# Designing a nanobody against the phage tail tube protein GTA-gp10

The target is GTA-gp10 from Roseicitreum antarcticum: MGGPNRETVVVTLSDGSALHLRFDINAVCDFEEVMTAGGFDATRELHRMETSVRPTVSAVRAMVYASAREKRPDLTLRHVGDLLRTDGEALVKAAREAMQRAAPDPAPEGEAAEKQTPPNP

The starting nanobody, numbered sequentially along its chain: QVQLVESGGGLAQAGGSLRLSCAASGRTSSLKSMAWFRQPPGKEREFVAAGYTDSDLTYYADSVKGRFTISRDNAKNTVYLQMNSLKPEDTAVYYCAASSVIAGMLAGLYQYWGQGTQVTVSS

The predicted pose of the binder on its target:
Amino acid sequence: MGGPNRETVVVTLSDGSALHLRFDINAVCDFEEVMTAGGFDATRELHRMETSVRPTVSAVRAMVYASAREKRPDLTLRHVGDLLRTDGEALVKAAREAMQRAAPDPAPEGEAAEKQTPPNP
Amino acid sequence: QVQLVESGGGLAQAGGSLRLSCAASGRTSSLKSMAWFRQPPGKEREFVAAGYTDSDLTYYADSVKGRFTISRDNAKNTVYLQMNSLKPEDTAVYYCAASSVIAGMLAGLYQYWGQGTQVTVSS
């Protein structure tokens, strides 16, 4: 449960390097912060990303940025924007895959095991 | 930290209605989203509907759009699922879920889950 898991999407960039994306609760918080600072409705923008109907470029950039922070906290929004110019299609695909792989955070001992087990597919 | 209890499940005839309730207790002031999921017999859990504390935005699975309505009573910390025009394929265990973040349709972002309530729709 602590090591690499299937919630992480690895995308190979055009320069041969790899970017690791994971969309967990921390990433959602970062996405919300970025979108709100930009004057967007974060809830509506997340919905557009989830339904894949014409997401804004700002939302895609924020999603990639937020999803990359676990392994690359040094990336800025401007750096991610530059990556979208060279690797945009791959990054959009990877960001949506990371969203679909979103994993629950571990709950406190005892409560999580009892209450979170039944819904697990 | 947050406990969710579903109620209102049971047997219904096709074309009938049921209303599910989910009462939240504990540290509910931090919740930003609540949703309903369901698990049909022998199938994976699937999204049904979601709503938010600070927005009128709601989401519905295509299979229930126009038939199911999610609503909330903030004073009671309770979310409801009004299920109309029920079909046999609506038979499932229905789960209430809640999160401190804007979680939408993404089951993995929901931190708290109820134990579920059975809904059975006969022909």

All structures and binding outcomes here are predicted, not measured.

## CDR2 and CDR3 along the target's helices

The first variant combines Y52F and L109F. The binder's Tyr52 rests on target Thr43, while its Leu109 lies against target Asp24, Ile25 and Val28. With both mutations, it is likely a far poorer binder than the starting design, which remains the template (the best design so far). No reliable pose emerges, so contacts cannot explain the loss.

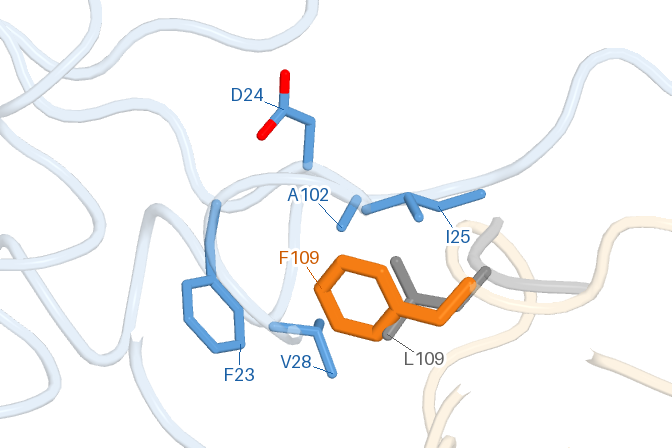
L109F, with the old side chain gray, the new one orange, and target residues including Asp24, Ile25 and Val28 blue. Here and below, any dashes link polar atoms that lie close in one sampled model; only those that persist from model to model count as bonds in the text.

Next come L106F and Q111N in CDR3. Leu106 touches target Phe23, Glu50 and Met99, and the binder's Gln111 touches target Ile25. Built from the template, this variant is predicted to be the weaker binder. Its placement is uncertain. The ring may be too bulky, or the shorter amide may fall short of Ile25.

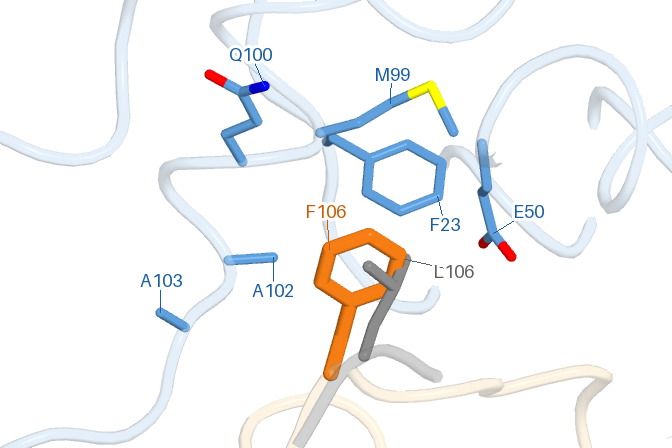
L106F beside target Phe23, Glu50 and Met99.

L109F now comes alone, replacing the leucine that covers target Asp24, Ile25 and Val28. It probably impairs binding. There is no dependable pose, but this patch seems to suit a branched aliphatic group better than a rigid ring. The drop is smaller than in the first variant, suggesting that Y52F adds a cost there.

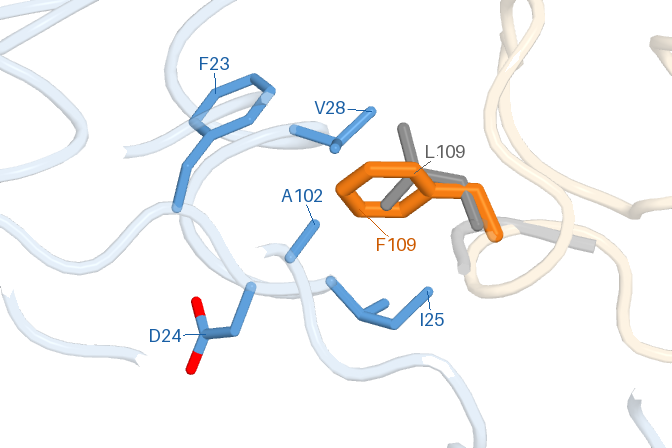
L109F beside target Phe23, Asp24, Ile25 and Val28.

Y52H and L57I change two CDR2 residues that touch target Thr43, with the leucine also reaching target Arg44. In the predictions, the pair appears neutral, and the template stays. In a shifted pose, both old footprints survive and Ile57 adds target His47. The binder's Tyr59 and Gly108 gain hydrogen bonds to target Glu50 and Ala102, respectively, yet these additions bring no clear benefit.

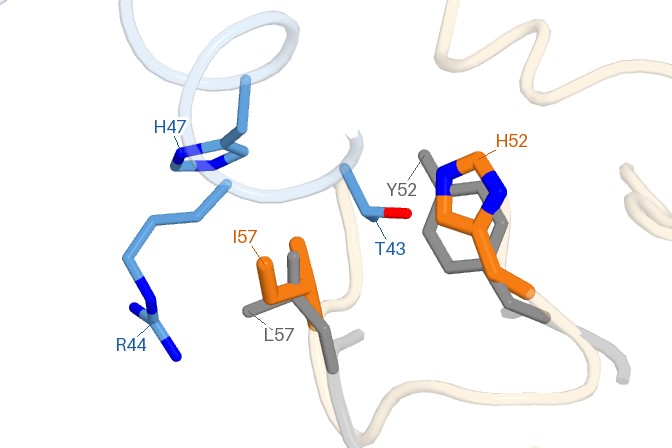
L57I and Y52H beside target Thr43, Arg44 and His47.

## CDR3 beside target Ala102 and Pro104

G108R puts a long, positive side chain where the binder's glycine only grazes target Ala102, Ala103 and Pro104. The result is likely a better binder than the template, and replaces it. Arg108 forms a salt bridge with target Glu7 and hydrogen bonds with the backbone of target Arg101 and Ala102. The pose shifts, bringing framework Phe37 and Glu44 onto target Pro104 and Pro106. Reaching a negative charge that glycine cannot use plausibly explains the gain.

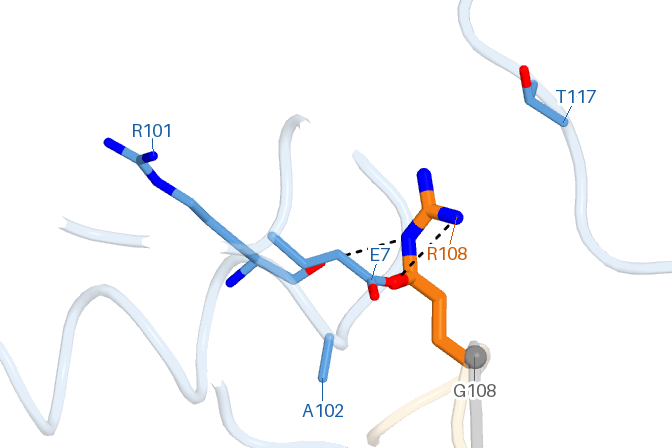
G108R beside target Glu7, Arg101 and Ala102, with the old binder laid onto the new pose.

A107Y and L109F flank that arginine. Ala107 touches target Pro104 and shares a backbone hydrogen bond with target Ala102, while the leucine still covers Asp24, Ile25 and Val28. Against the new template, this variant is expected to bind more weakly. Tyr107 adds target Pro118, and Phe109 adds target Phe23 and Ala102. The extra contacts do not explain the loss, though it agrees with L109F alone.

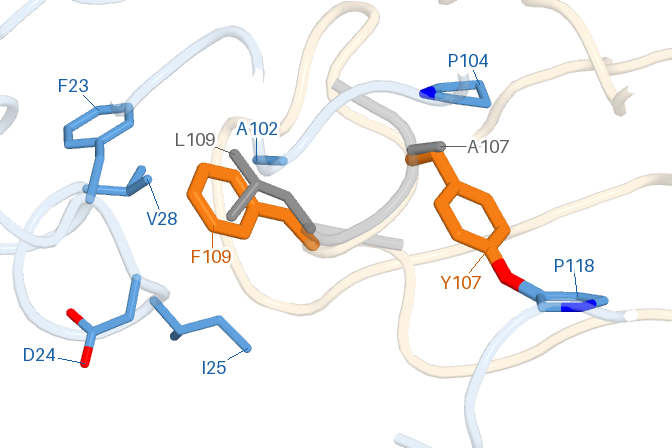
L109F and A107Y among target Phe23, Ile25, Val28, Pro104 and Pro118.

## Around target Thr43, Arg44 and Glu50

Y59S and V101W shrink one binder side chain and enlarge another. Tyr59 hydrogen bonds with target His47 and Glu50 and touches Thr51, while Val101 sits on target Val28. The pair probably impairs binding severely. No trustworthy pose is available; lost tyrosine contacts, crowding by tryptophan, or both could be responsible.

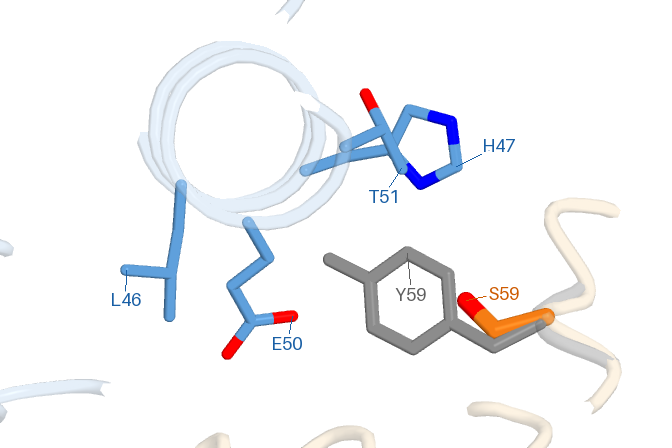
Y59S near target His47, Glu50 and Thr51, with the variant laid onto the earlier pose.

S33A changes a CDR1 residue with no stable target contact, and L57E changes the leucine lying against target Thr43, Arg44 and His47. In the modelling, the pair appears to boost binding, and both join the template. Ala33 still has no steady partner, while Glu57 forms a salt bridge with target Arg44 despite the nearby negative charge of target Asp41. As the pose shifts, the binder's Tyr52 gains a hydrogen bond to His47, and its Tyr59 moves onto Thr43. The salt bridge is a plausible cause, although neither mutation is tested alone.

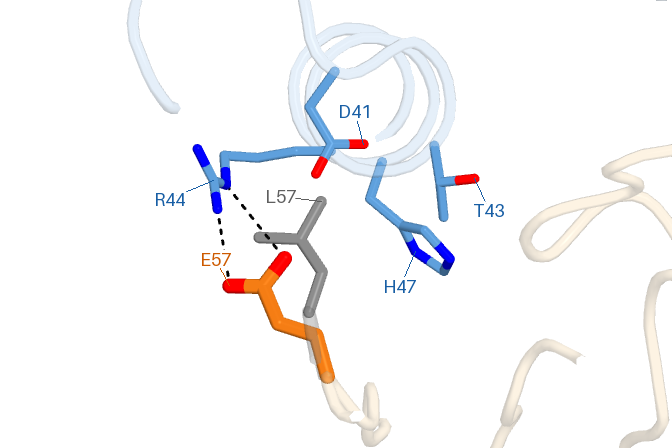
L57E beside target Asp41, Thr43, Arg44 and His47.

D54S and L106S introduce two serines. The binder's Asp54 has no lasting contact, whereas its Leu106 touches target Phe23, Glu50, Met99 and Ala102. This is likely a better binder, and it becomes the template. Ser106 hydrogen bonds with Glu50 and keeps Ala102, while Ser54 just brushes target Thr43. The pose moves again, letting the binder's Tyr59 hydrogen bond with Thr43 and the backbone of target Arg44. The gain could reflect these polar contacts, the removal of a negative charge from CDR2, or both.

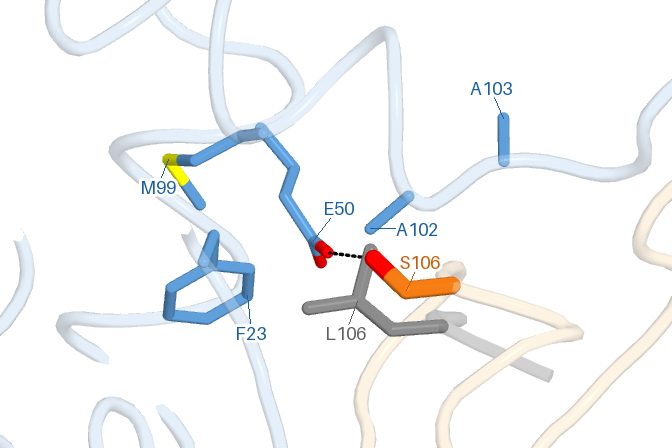
L106S beside target Phe23, Glu50, Met99 and Ala102.

Y59H and S106Y replace the tyrosine on target Thr43, Arg44 and His47 and the serine bonded to target Glu50. Compared with its template, the variant is computed to be the weaker binder. In a shifted pose, His59 holds only His47, which the binder's Tyr52 lets go. Tyr106 recovers the former leucine's contacts but lacks the bond to Glu50. Added packing seemingly fails to make up for lost hydrogen bonds.

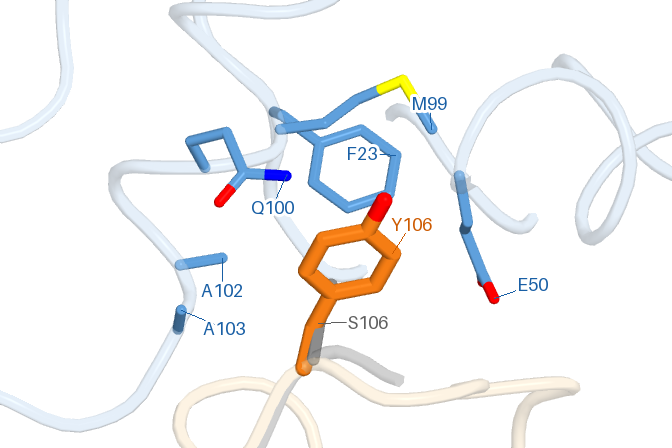
S106Y beside target Phe23, Glu50, Met99 and Ala102.

Y52R and Y112F replace two binder tyrosines. Tyr52 rests on target Thr43 and hydrogen bonds with His47, while Tyr112 only skims target Gln116. Together they probably weaken binding greatly. The complex cannot be placed reliably, but position 52 has more contacts to lose and is the likelier cause.

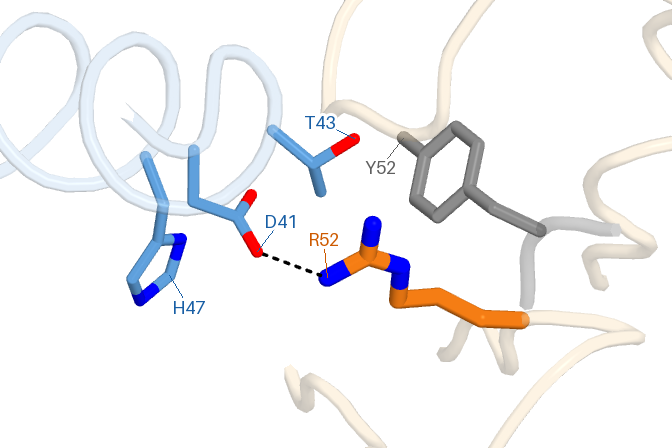
Y52R beside target Asp41, Thr43 and His47.

Y59Q and R108W alter both loops, removing the tyrosine bonded to target Thr43 and Arg44 and the arginine paired with target Glu7. By prediction, they appear to compromise binding badly. No convincing pose results. Glutamine lacks the ring and tryptophan lacks the charge, so two anchors may be lost at once.

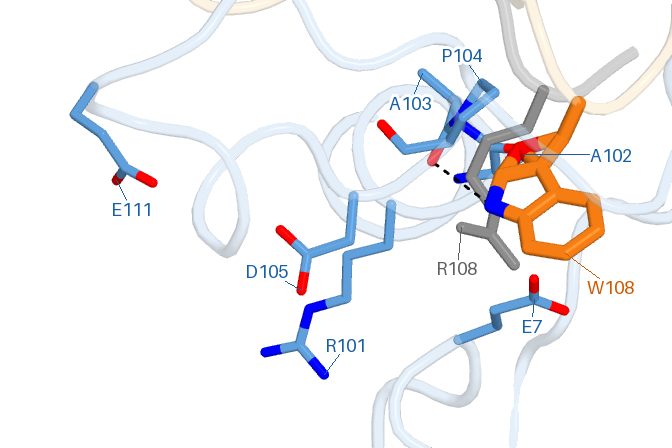
R108W beside target Glu7, Arg101 and Ala102.

Y59E alone swaps the ring lying across target Thr43, Arg44 and His47 for a carboxylate. This is likely a much poorer binder than the template. Although no pose is dependable, the single change shows that position 59 matters to the prediction. Glutamate presumably cannot reproduce tyrosine's broad packing and hydroxyl bonds, which also fits the serine, histidine and glutamine variants.

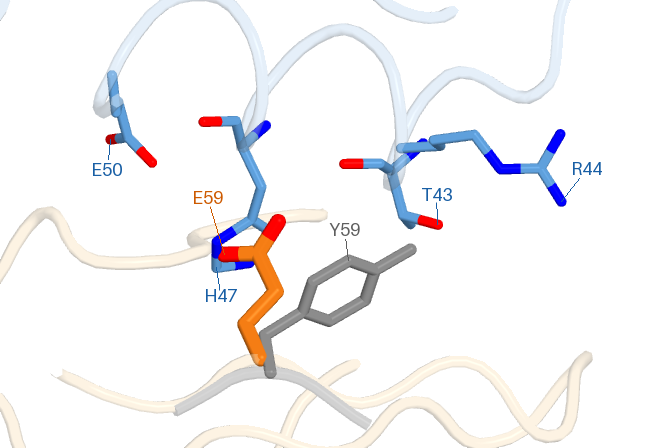
Y59E near target Thr43, Arg44 and His47, with the variant laid onto the earlier pose.

## The middle of CDR3

A107D places a charge where the binder's alanine touches target Pro104. The variant is predicted to be neither stronger nor weaker, so the template keeps alanine. Asp107 finds no steady partner, and the hydrogen bonds from the binder's Tyr59 to target Thr43 and from its Ser106 to target Glu50 disappear. The contacts do not explain why this is tolerated.

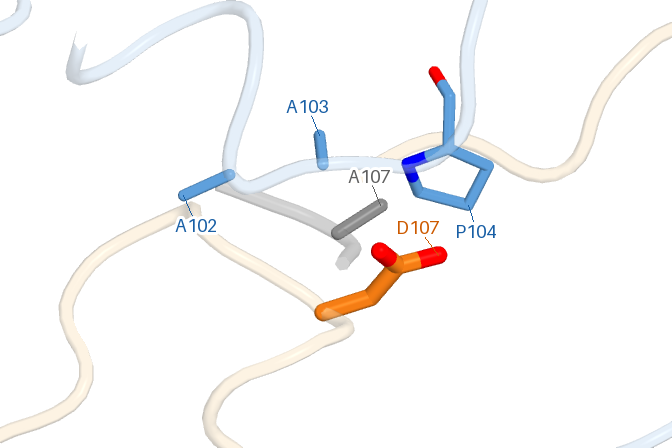
A107D beside target Ala102, Ala103 and Pro104.

G104L enlarges a binder glycine that lightly touches target Leu46, His47 and Glu50, while R108G removes the arginine paired with target Glu7. The combination probably impairs binding sharply. Leu104 settles against His47 and Glu50, but the salt bridge is gone, as are the binder's hydrogen bonds from Tyr52 to His47 and from Tyr59 to target Thr43. Undoing G108R likely explains part of the loss, and the leucine may also disturb CDR2.

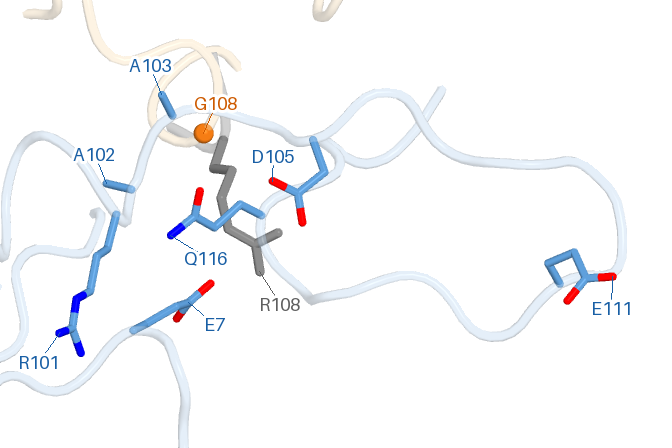
R108G beside target Glu7, Arg101 and Ala102.

A103Y and A107L enlarge two binder alanines, the first in faint contact with target Leu46 and Glu50, the second resting on target Pro104. In the modelling, they appear to compromise binding heavily. With no reliable pose, a lack of room for the larger groups is only a guess.

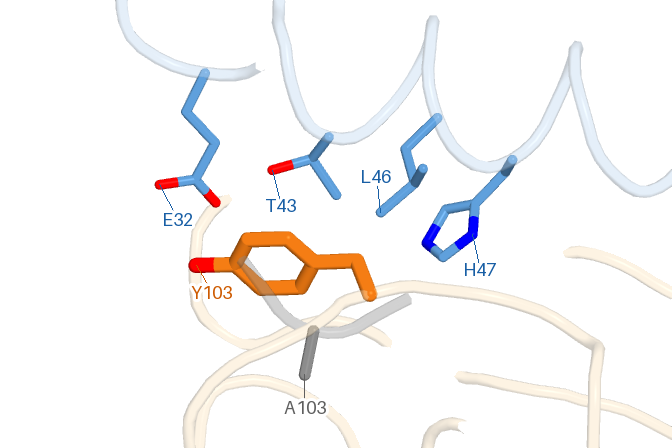
A103Y among target Glu32, Thr43, Leu46 and His47.

## The whole interface

The best design carries S33A, D54S, L57E, L106S and G108R. It is predicted to bind far better than the start, with moderate confidence in the modelled interface.

Its sequence is: QVQLVESGGGLAQAGGSLRLSCAASGRTSSLKAMAWFRQPPGKEREFVAAGYTSSDETYYADSVKGRFTISRDNAKNTVYLQMNSLKPEDTAVYYCAASSVIAGMSARLYQYWGQGTQVTVSS

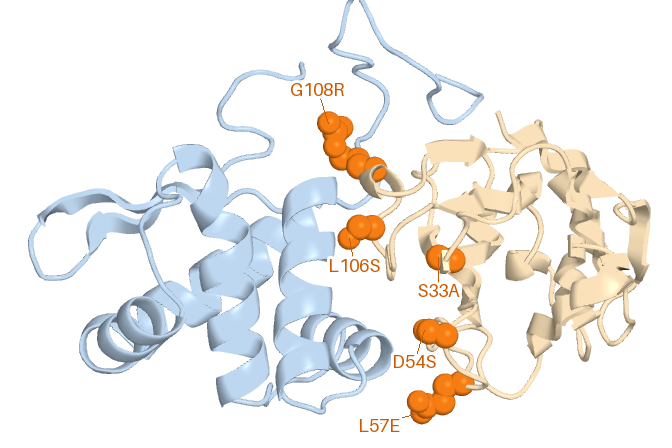
The final complex, with the target pale blue, the binder pale orange and the side chains that differ from the start as orange spheres.

The predictions favor complementary charges: the binder's Arg108 against target Glu7, Glu57 against target Arg44, and the unchanged Lys32 against target Glu32. Only the arginine's benefit is isolated. They also favor binder tyrosines at 52 and 59, which pack and hydrogen bond along the target helix bearing Thr43 and His47, although histidine at 52 is tolerated alongside L57I. At binder position 106, a small hydrogen bond donor facing target Glu50 appears suitable, with the caveat that it arrives together with D54S.

The binder's Val101, Ile102 and Leu109 supply aliphatic packing around target Ile25, Val28 and Leu46, and its Met105 bonds through the backbone to target Glu50. Ile102 and Met105 are never varied, so their importance is inferred from contacts alone.

The clearest things to avoid in the binder are phenylalanine at 109 and glutamate at 59. On the evidence of paired mutations, the predictions also disfavor other replacements of Tyr59, phenylalanine or arginine at 52, losing Arg108, and bulkier residues at 101, 103, 104, 106 and 107. Well-matched charges and hydrogen bonds seem to serve this target better than added bulk.